# A nanobody against a RidA family protein

Our target is a RidA family protein from Chloroflexota, possibly one domain of a longer chain. The site we are looking at is made of loops.

Here is the target: MDKLRKEYPDIAPTGPTHVRAVRYGDLMFMSGVTALGTSAYGKSIVEQAGAALSKIKNILGKENASMDDIVKLTTYVTNVEDYREFEEQINNVWAEAFNGEYPANSLIGVAALAHEGLSIEIEAIVGF

And here is our starting binder, a nanobody: EVQLVESGGGLVQAGGSLRLSCVASGITGGLLTMAWYRQPPGNERDWVATIKGDKLYYADSVKGRFTVSRDNAKNTLYLQMNSLEPEDTATYYCWDYIRNIWGQGTLVTVSS

Computed backbone of the complex, before any changes:
Amino acid sequence: MDKLRKEYPDIAPTGPTHVRAVRYGDLMFMSGVTALGTSAYGKSIVEQAGAALSKIKNILGKENASMDDIVKLTTYVTNVEDYREFEEQINNVWAEAFNGEYPANSLIGVAALAHEGLSIEIEAIVGF
Amino acid sequence: EVQLVESGGGLVQAGGSLRLSCVASGITGGLLTMAWYRQPPGNERDWVATIKGDKLYYADSVKGRFTVSRDNAKNTLYLQMNSLEPEDTATYYCWDYIRNIWGQGTLVTVSS
Repeated sequence: MDKLRKEYPDIAPTGPTHVRAVRYGDLMFMSGVTALGTSAYGKSIVEQAGAALSKIKNILGKENASMDDIVKLTTYVTNVEDYREFEEQINNVWAEAFNGEYPANSLIGVAALAHEGLSIEIEAIVGF
Repeated sequence: EVQLVESGGGLVQAGGSLRLSCVASGITGGLLTMAWYRQPPGNERDWVATIKGDKLYYADSVKGRFTVSRDNAKNTLYLQMNSLEPEDTATYYCWDYIRNIWGQGTLVTVSS
């Protein structure tokens, strides 16, 4: 079974030592997606969540897939208290992105993300 | 302090060519993943081209006409634009992915 390495430089470019996604059989593993390079960079966790999910949606569209095809998300945040404070607004962002059928998700607090203005990073495993 | 400065924009007739430069200063470690974007008058910024390692990526609208390259000895990113069309009129920006910095832009105007 071949590994297909995927890039979407118009949506979410990558650094020199990783790719945006690897498809292996019926599964695709996405590198973590952030608000980097968008107007949401450096703004609230709610705005950044929306930007990250919008990129994921657009990537799946290039694969003739939808957000319903996501099996697992892992959500990294730099401040869990901010997540809890804005949880209702973040839930609304999820509700708009996932039409009532939600993937598995882990929420994890981390000390930092790769760029200082980032508050949230979302990685996805997609099933075809 | 890292800065990106674009140059080489100007007025050109349709069918003409321009070469844009993006010079990086204050850089250590080279230009690894770099991109060109453009913002047409009154519109959102659009992706044009990316160089990542030895791989080159282009928007469909510029494939075959534009070539991105870099010279790491000069810390310079280039965009060679051939067969220019009026629709290519925009302010062109370079972007350093690793450092998340943008240049100030250089205006390209393509007259019919």

Numbering runs sequentially along each chain, without an antibody scheme. On the target, the site takes in a proline-rich stretch from Glu7 to His18, along with Leu36, Gly37, Tyr41 and His115.

Every structure and effect you will meet comes from prediction, so real binding may differ. In each round, a script makes replacements in the best binder so far, the incumbent, and we compare the two.

## Round 1: alanine in place of Arg99

With this CDR3 replacement, predicted binding is stronger. Neither arginine nor alanine holds a steady contact with the target, but the binder's nearby Tyr97 now rests against the target's His115. Removing a long, charged side chain may let the loop settle, though the contacts alone do not establish that. Ala99 joins the incumbent.

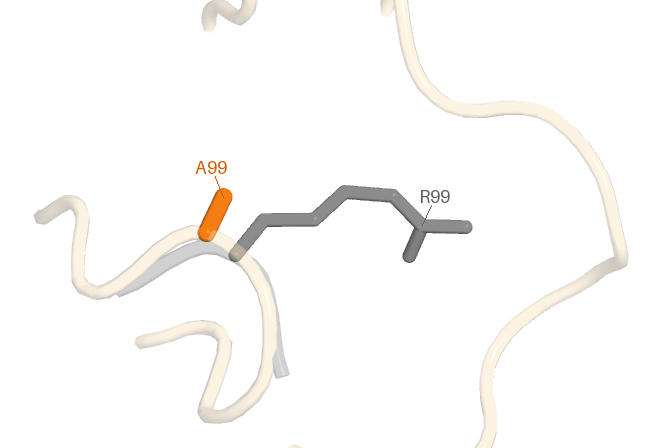
Alanine in place of Arg99, with the old side chain gray and the new one orange; target residues, blue in these close-ups, are too distant to be drawn here. In every panel, a dashed line is a polar contact in that particular model; the text goes by what most predictions agree on, which may be fewer bonds.

## Round 2: tryptophan in place of Lys52, histidine in place of Trp95

Together, these make predicted binding much weaker. Lys52, in CDR2, forms a salt bridge with the target's Glu7 and hydrogen bonds to Thr14 and the backbone of Gly15 and His18. Tryptophan lies against the same loop but makes none of those bonds. In CDR3, histidine gives up Trp95's packing on the target's Pro13 and Leu36.

The pose shifts, and the binder's Lys55 takes over several of the lost bonds, suggesting that this spot suits a positive charge. We cannot divide the blame, and we keep neither replacement.

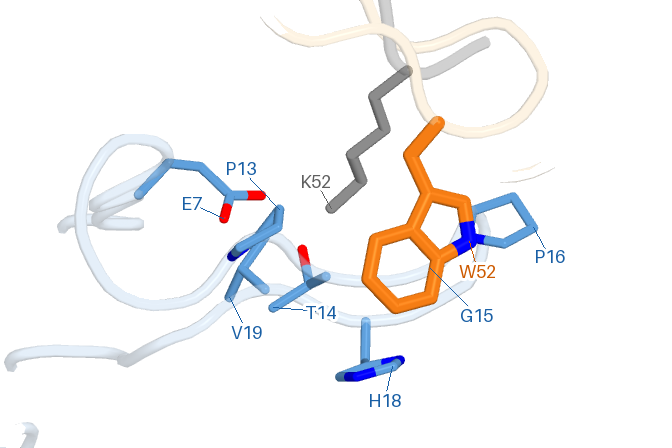
Tryptophan in place of Lys52, with the target's Glu7, Pro13 to Pro16, and His18.

## Round 3: leucine in place of Asn100

Predicted binding is far weaker with leucine. Asn100, in CDR3, sits against the target's Leu36, so a hydrophobic replacement might seem a natural fit. But the variant cannot be placed reliably on the target, which leaves no contacts to explain the loss. The incumbent stands.

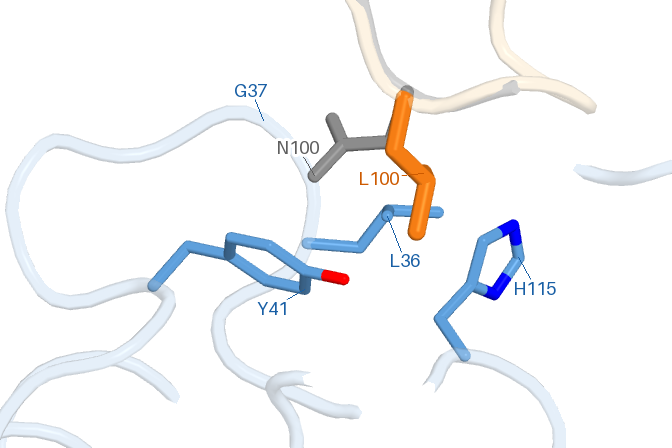
Leucine in place of Asn100, overlaid on the earlier pose beside the target's Leu36, Gly37, Tyr41 and His115.

## Round 4: tyrosine in place of Leu32, tryptophan in place of Tyr57

This pair strengthens predicted binding. In CDR1, leucine only grazes the target's Pro16, while tyrosine covers both Gly15 and Pro16. In CDR2, tryptophan meets the same target residues as before, Glu7 and Pro9, with a broader ring. Aromatic faces pack well against proline, which may help at either position.

The binder's Thr50 and Asn100 also gain hydrogen bonds to the target backbone, at Pro9 and Gly37 respectively. Both replacements go forward, sharing the credit.

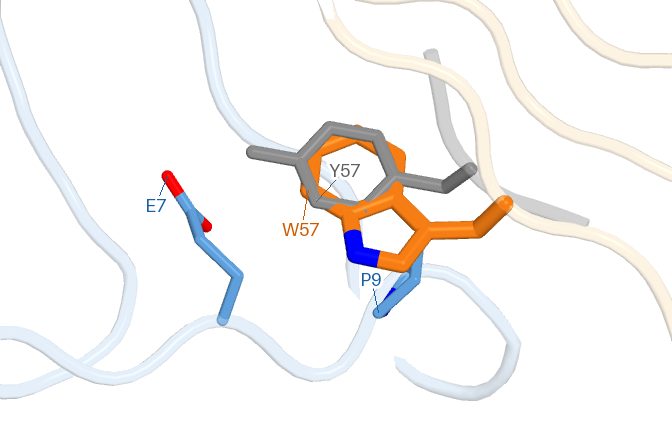
Tryptophan in place of Tyr57, beside the target's Glu7 and Pro9.

## Round 5: histidine in place of Tyr97, threonine in place of Asn100

Here predicted binding weakens sharply. Tyr97 spans the target's Pro13 to Gly15 and Leu36, and its backbone bonds to His115. Histidine gains a bond to the Pro13 backbone but keeps only the packing on Pro13 and Thr14. Threonine, meanwhile, loses Asn100's contacts with the target's Gly37 and Tyr41. Either change could be responsible, and both are dropped.

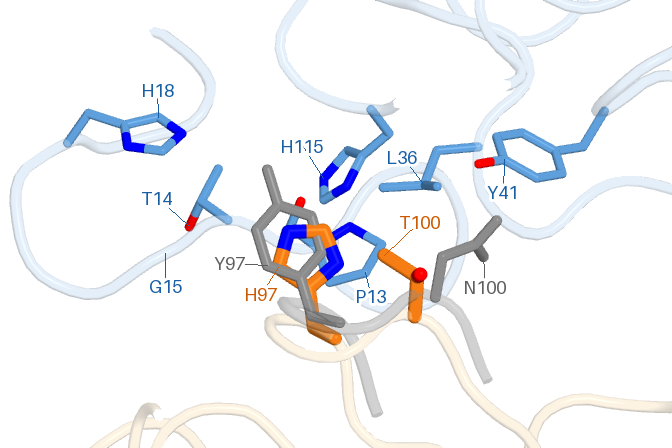
Histidine in place of Tyr97 and threonine in place of Asn100, with the target's Pro13 to Gly15, Leu36, Tyr41 and His115.

## Round 6: arginine in place of Lys52, alanine in place of Asn100

The result is weaker predicted binding. Arginine preserves lysine's salt bridge and hydrogen bonds, losing only some packing on the target's Thr14. Alanine touches the target's Tyr41 and His115 but gives up Leu36 and the bond to Gly37. The cost may lie at either position, and the incumbent stays.

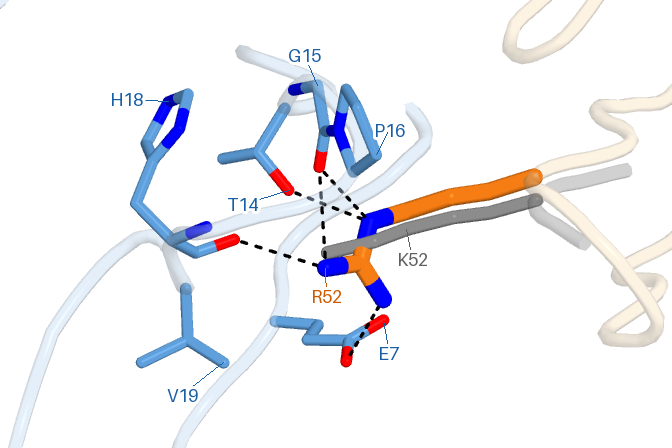
Arginine in place of Lys52, among the target's Glu7, Thr14, Gly15 and His18.

## Round 7: aspartate in place of Lys52, glycine in place of Ile98

Predicted binding falls a long way. Aspartate puts a negative charge near the target's Glu7, and all of lysine's bonds disappear. Glycine retains Ile98's backbone bond to the target's His115, though it may loosen CDR3. Charge repulsion is the likelier cause, but it is not tested alone. We keep neither.

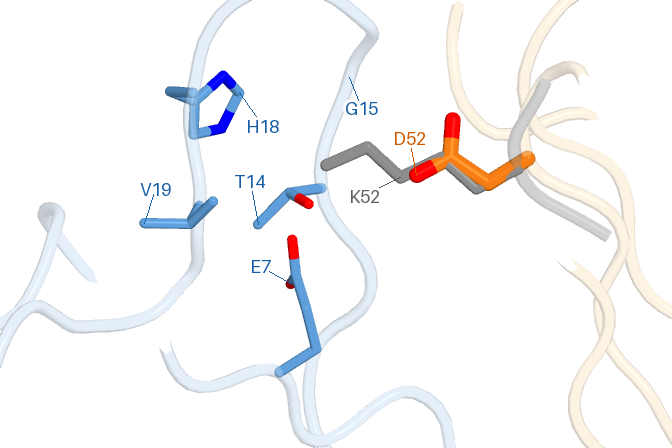
Aspartate in place of Lys52, near the target's Glu7, Thr14, Gly15 and His18.

## Round 8: threonine in place of Asn100

On its own, threonine weakens predicted binding. It touches the target's Leu36 and His115 but loses Tyr41 and the Gly37 bond, and the binder's Ile98 loses its backbone bond to His115. Asparagine seems to seat this loop better, so it stays. The drop is smaller than in round 5, suggesting that histidine at 97 adds a cost there.

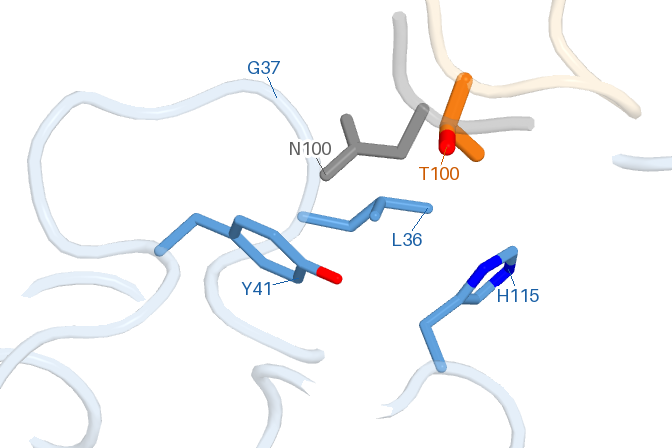
Threonine in place of Asn100, with the target's Leu36, Gly37, Tyr41 and His115.

## Round 9: glutamate in place of Thr33

Glutamate leaves predicted binding much weaker. Thr33, in CDR1, hydrogen bonds to the backbone of the target's Thr14. Glutamate loses that bond and merely brushes Pro13 to Gly15, while the binder's Thr50 and Asn100 lose their bonds too. A long, charged side chain probably fits poorly so close to the target backbone. Thr33 remains.

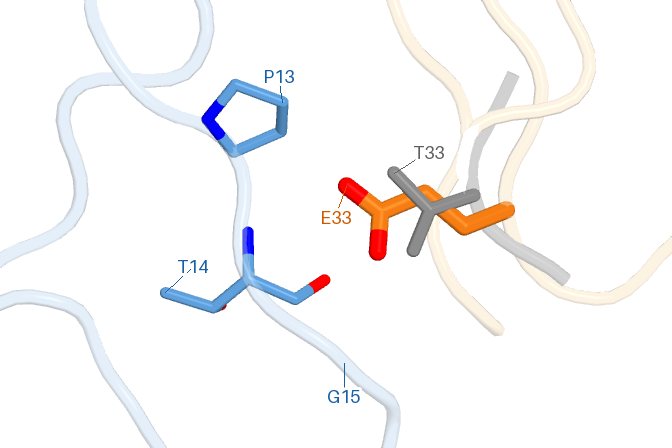
Glutamate in place of Thr33, beside the target's Pro13, Thr14 and Gly15.

## Round 10: arginine in place of Thr50

We see a large loss in predicted binding. Thr50, in CDR2, both rests on the target's Pro9 and bonds to its backbone. Arginine trades that bond for one to the Thr14 backbone and reaches Pro13, but the binder's Tyr32 and Asn100 each lose a contact. Its bulk may disturb the fit, and we keep threonine.

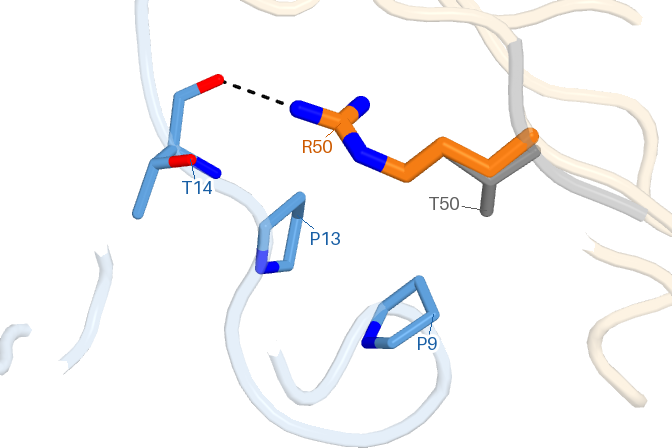
Arginine in place of Thr50, with the target's Pro9, Pro13 and Thr14.

## Round 11: alanine in place of Trp57

Predicted binding is weaker without the ring. Alanine still touches the target's Pro9 but no longer reaches Glu7. Broad coverage appears useful here, although this does not tell us whether tryptophan beats the original tyrosine. Trp57 stays.

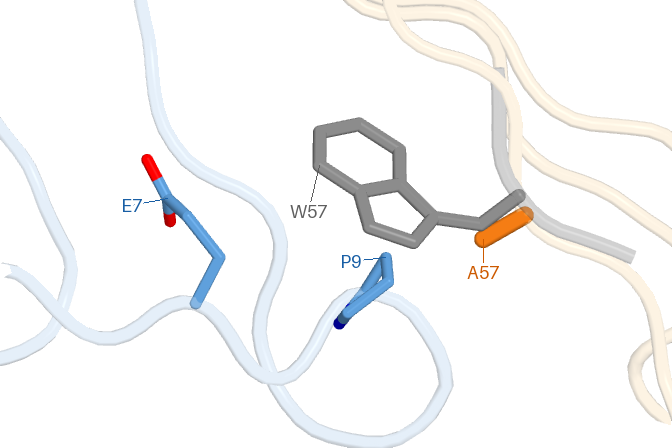
Alanine in place of Trp57, beside the target's Glu7 and Pro9.

## Round 12: valine in place of Tyr97

Valine makes predicted binding stronger. It keeps only the packing on the target's Pro13, giving up Thr14, Gly15, Leu36 and the backbone bond to His115. The binder's Asn100 also loses its bond to Gly37. So the contacts do not explain the gain; perhaps a compact, hydrophobic side chain fits with less strain. Val97 enters the incumbent.

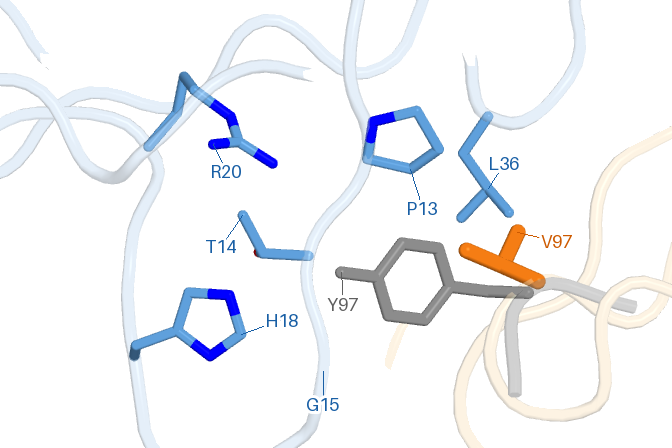
Valine in place of Tyr97, with the target's Pro13, Thr14, Gly15 and Leu36.

## Round 13: glutamine in place of Val97

With glutamine, predicted binding weakens. Valine's packing on the target's Pro13 gives way to glancing contacts across the site, and a flexible, polar side chain may simply suit this spot less well. The binder's Asn100 regains its Gly37 bond, so that bond alone is a poor guide to the outcome. We retain valine.

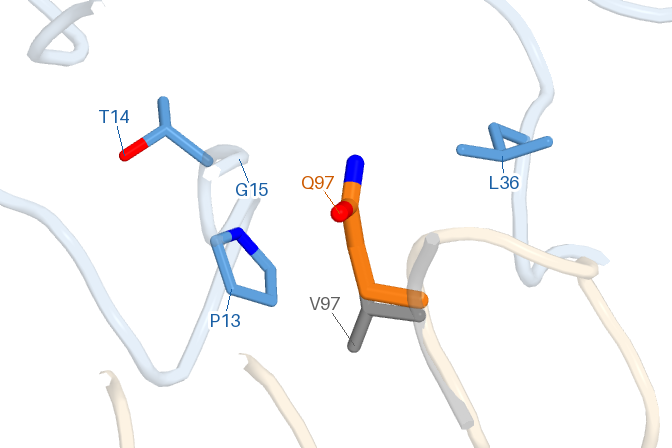
Glutamine in place of Val97, near the target's Pro13, Thr14, Gly15 and Leu36.

## Round 14: proline in place of Tyr32, threonine in place of Ala99

The combination gives weaker predicted binding. Proline meets the target's Pro16 as tyrosine does, and threonine, like alanine, hardly reaches His115. The contacts offer no clear reason, though proline could constrain CDR1. The incumbent is unchanged.

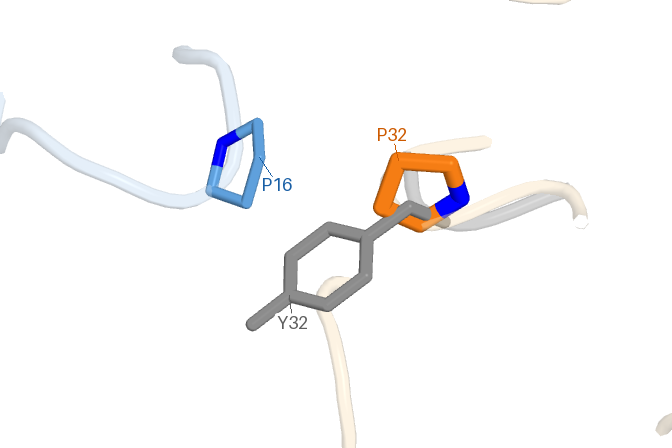
Proline in place of Tyr32, beside the target's Pro16.

## Round 15: tryptophan in place of Thr50

Predicted binding is far weaker with this ring. Tryptophan touches the target's Glu7, Pro9, Pro13 and Thr14, but sacrifices the bond to the Pro9 backbone. As with arginine, extra reach does not pay, which suggests that space is tight. Thr50 remains.

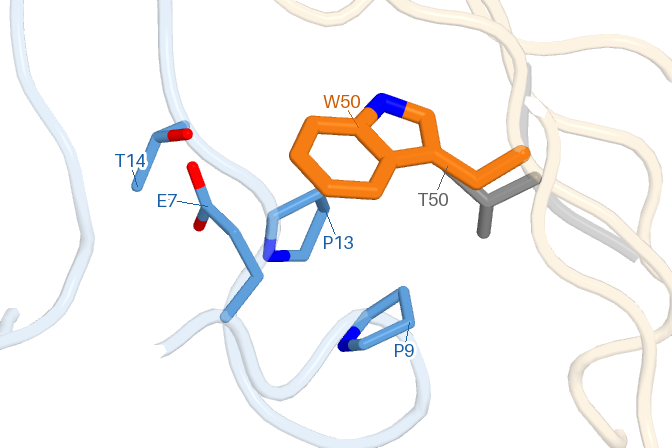
Tryptophan in place of Thr50, among the target's Glu7, Pro9, Pro13 and Thr14.

## Round 16: leucine in place of Tyr32, arginine in place of Lys52

These two weaken predicted binding. Leucine keeps the contact with the target's Pro16. Arginine holds Glu7 and Thr14, but this time misses the backbone of Gly15 and His18. Lysine's compact tip may fit that loop better, though arginine is again not tested alone. Neither goes forward.

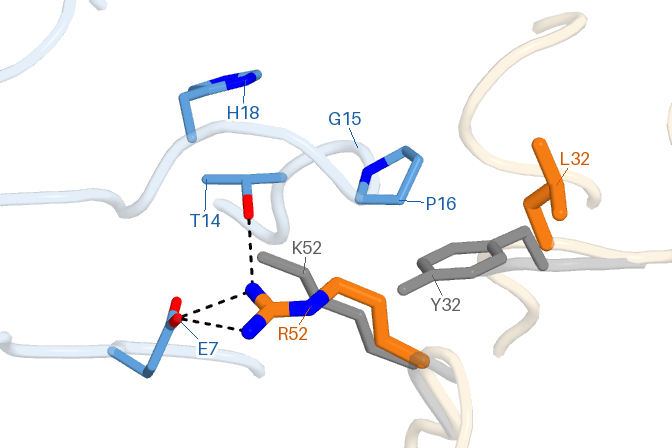
Arginine in place of Lys52 and leucine in place of Tyr32, with the target's Glu7, Thr14 to Pro16, and His18.

## Round 17: isoleucine in place of Tyr32, serine in place of Thr50

Predicted binding comes out weaker. Isoleucine still rests on the target's Pro16, but serine loses the Pro9 backbone bond and most of the packing there. Threonine's methyl group may help position its hydroxyl, although losing the tyrosine ring could also matter. The incumbent stands.

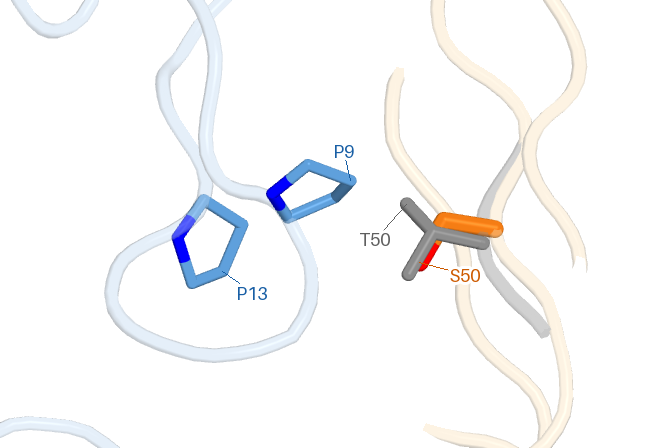
Serine in place of Thr50, beside the target's Pro9 and Pro13.

## What this target wants from a binder

The best design is the one from round 12: EVQLVESGGGLVQAGGSLRLSCVASGITGGLYTMAWYRQPPGNERDWVATIKGDKLWYADSVKGRFTVSRDNAKNTLYLQMNSLEPEDTATYYCWDVIANIWGQGTLVTVSS

It carries Tyr32, Trp57, Val97 and Ala99. Its predicted binding is much stronger than that of the starting nanobody, and its interface is modelled with confidence.

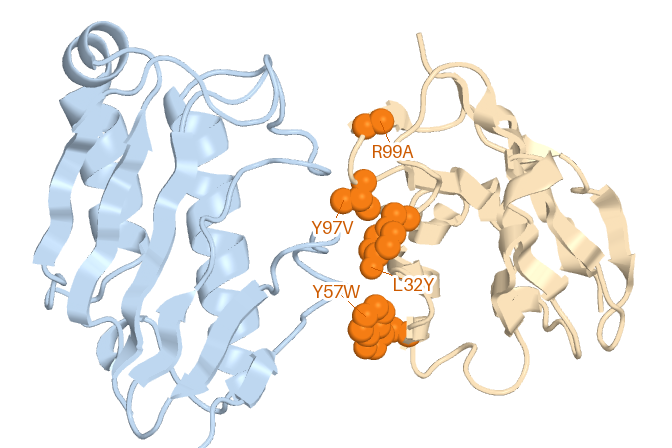
The final complex, with the target pale blue, the binder pale orange, and side chains that differ from the start as orange spheres.

The predictions favor a few well-placed polar groups. Lysine at binder position 52 pairs with the target's Glu7 and bonds into the loop from Thr14 to His18. Small threonines at 33 and 50 bond to the target backbone at Thr14 and Pro9.

Around these, they favor rings and compact hydrophobic side chains against the target's prolines: Trp57 and the framework's Trp47 on Pro9, Trp95 and Val97 on Pro13, and Tyr32 and Ile98 on Pro16. The evidence is less direct for residues changed only in pairs, and Trp47 is untested. In the rest of CDR3, they favor alanine over arginine at 99, and asparagine at 100 beside the target's Leu36 and His115.

They argue against a negative charge near the target's Glu7, glutamate at binder position 33, bulk at 50, glutamine at 97, and leucine or threonine at 100. On this target, how well a side chain fits appears to matter more than how many residues it touches.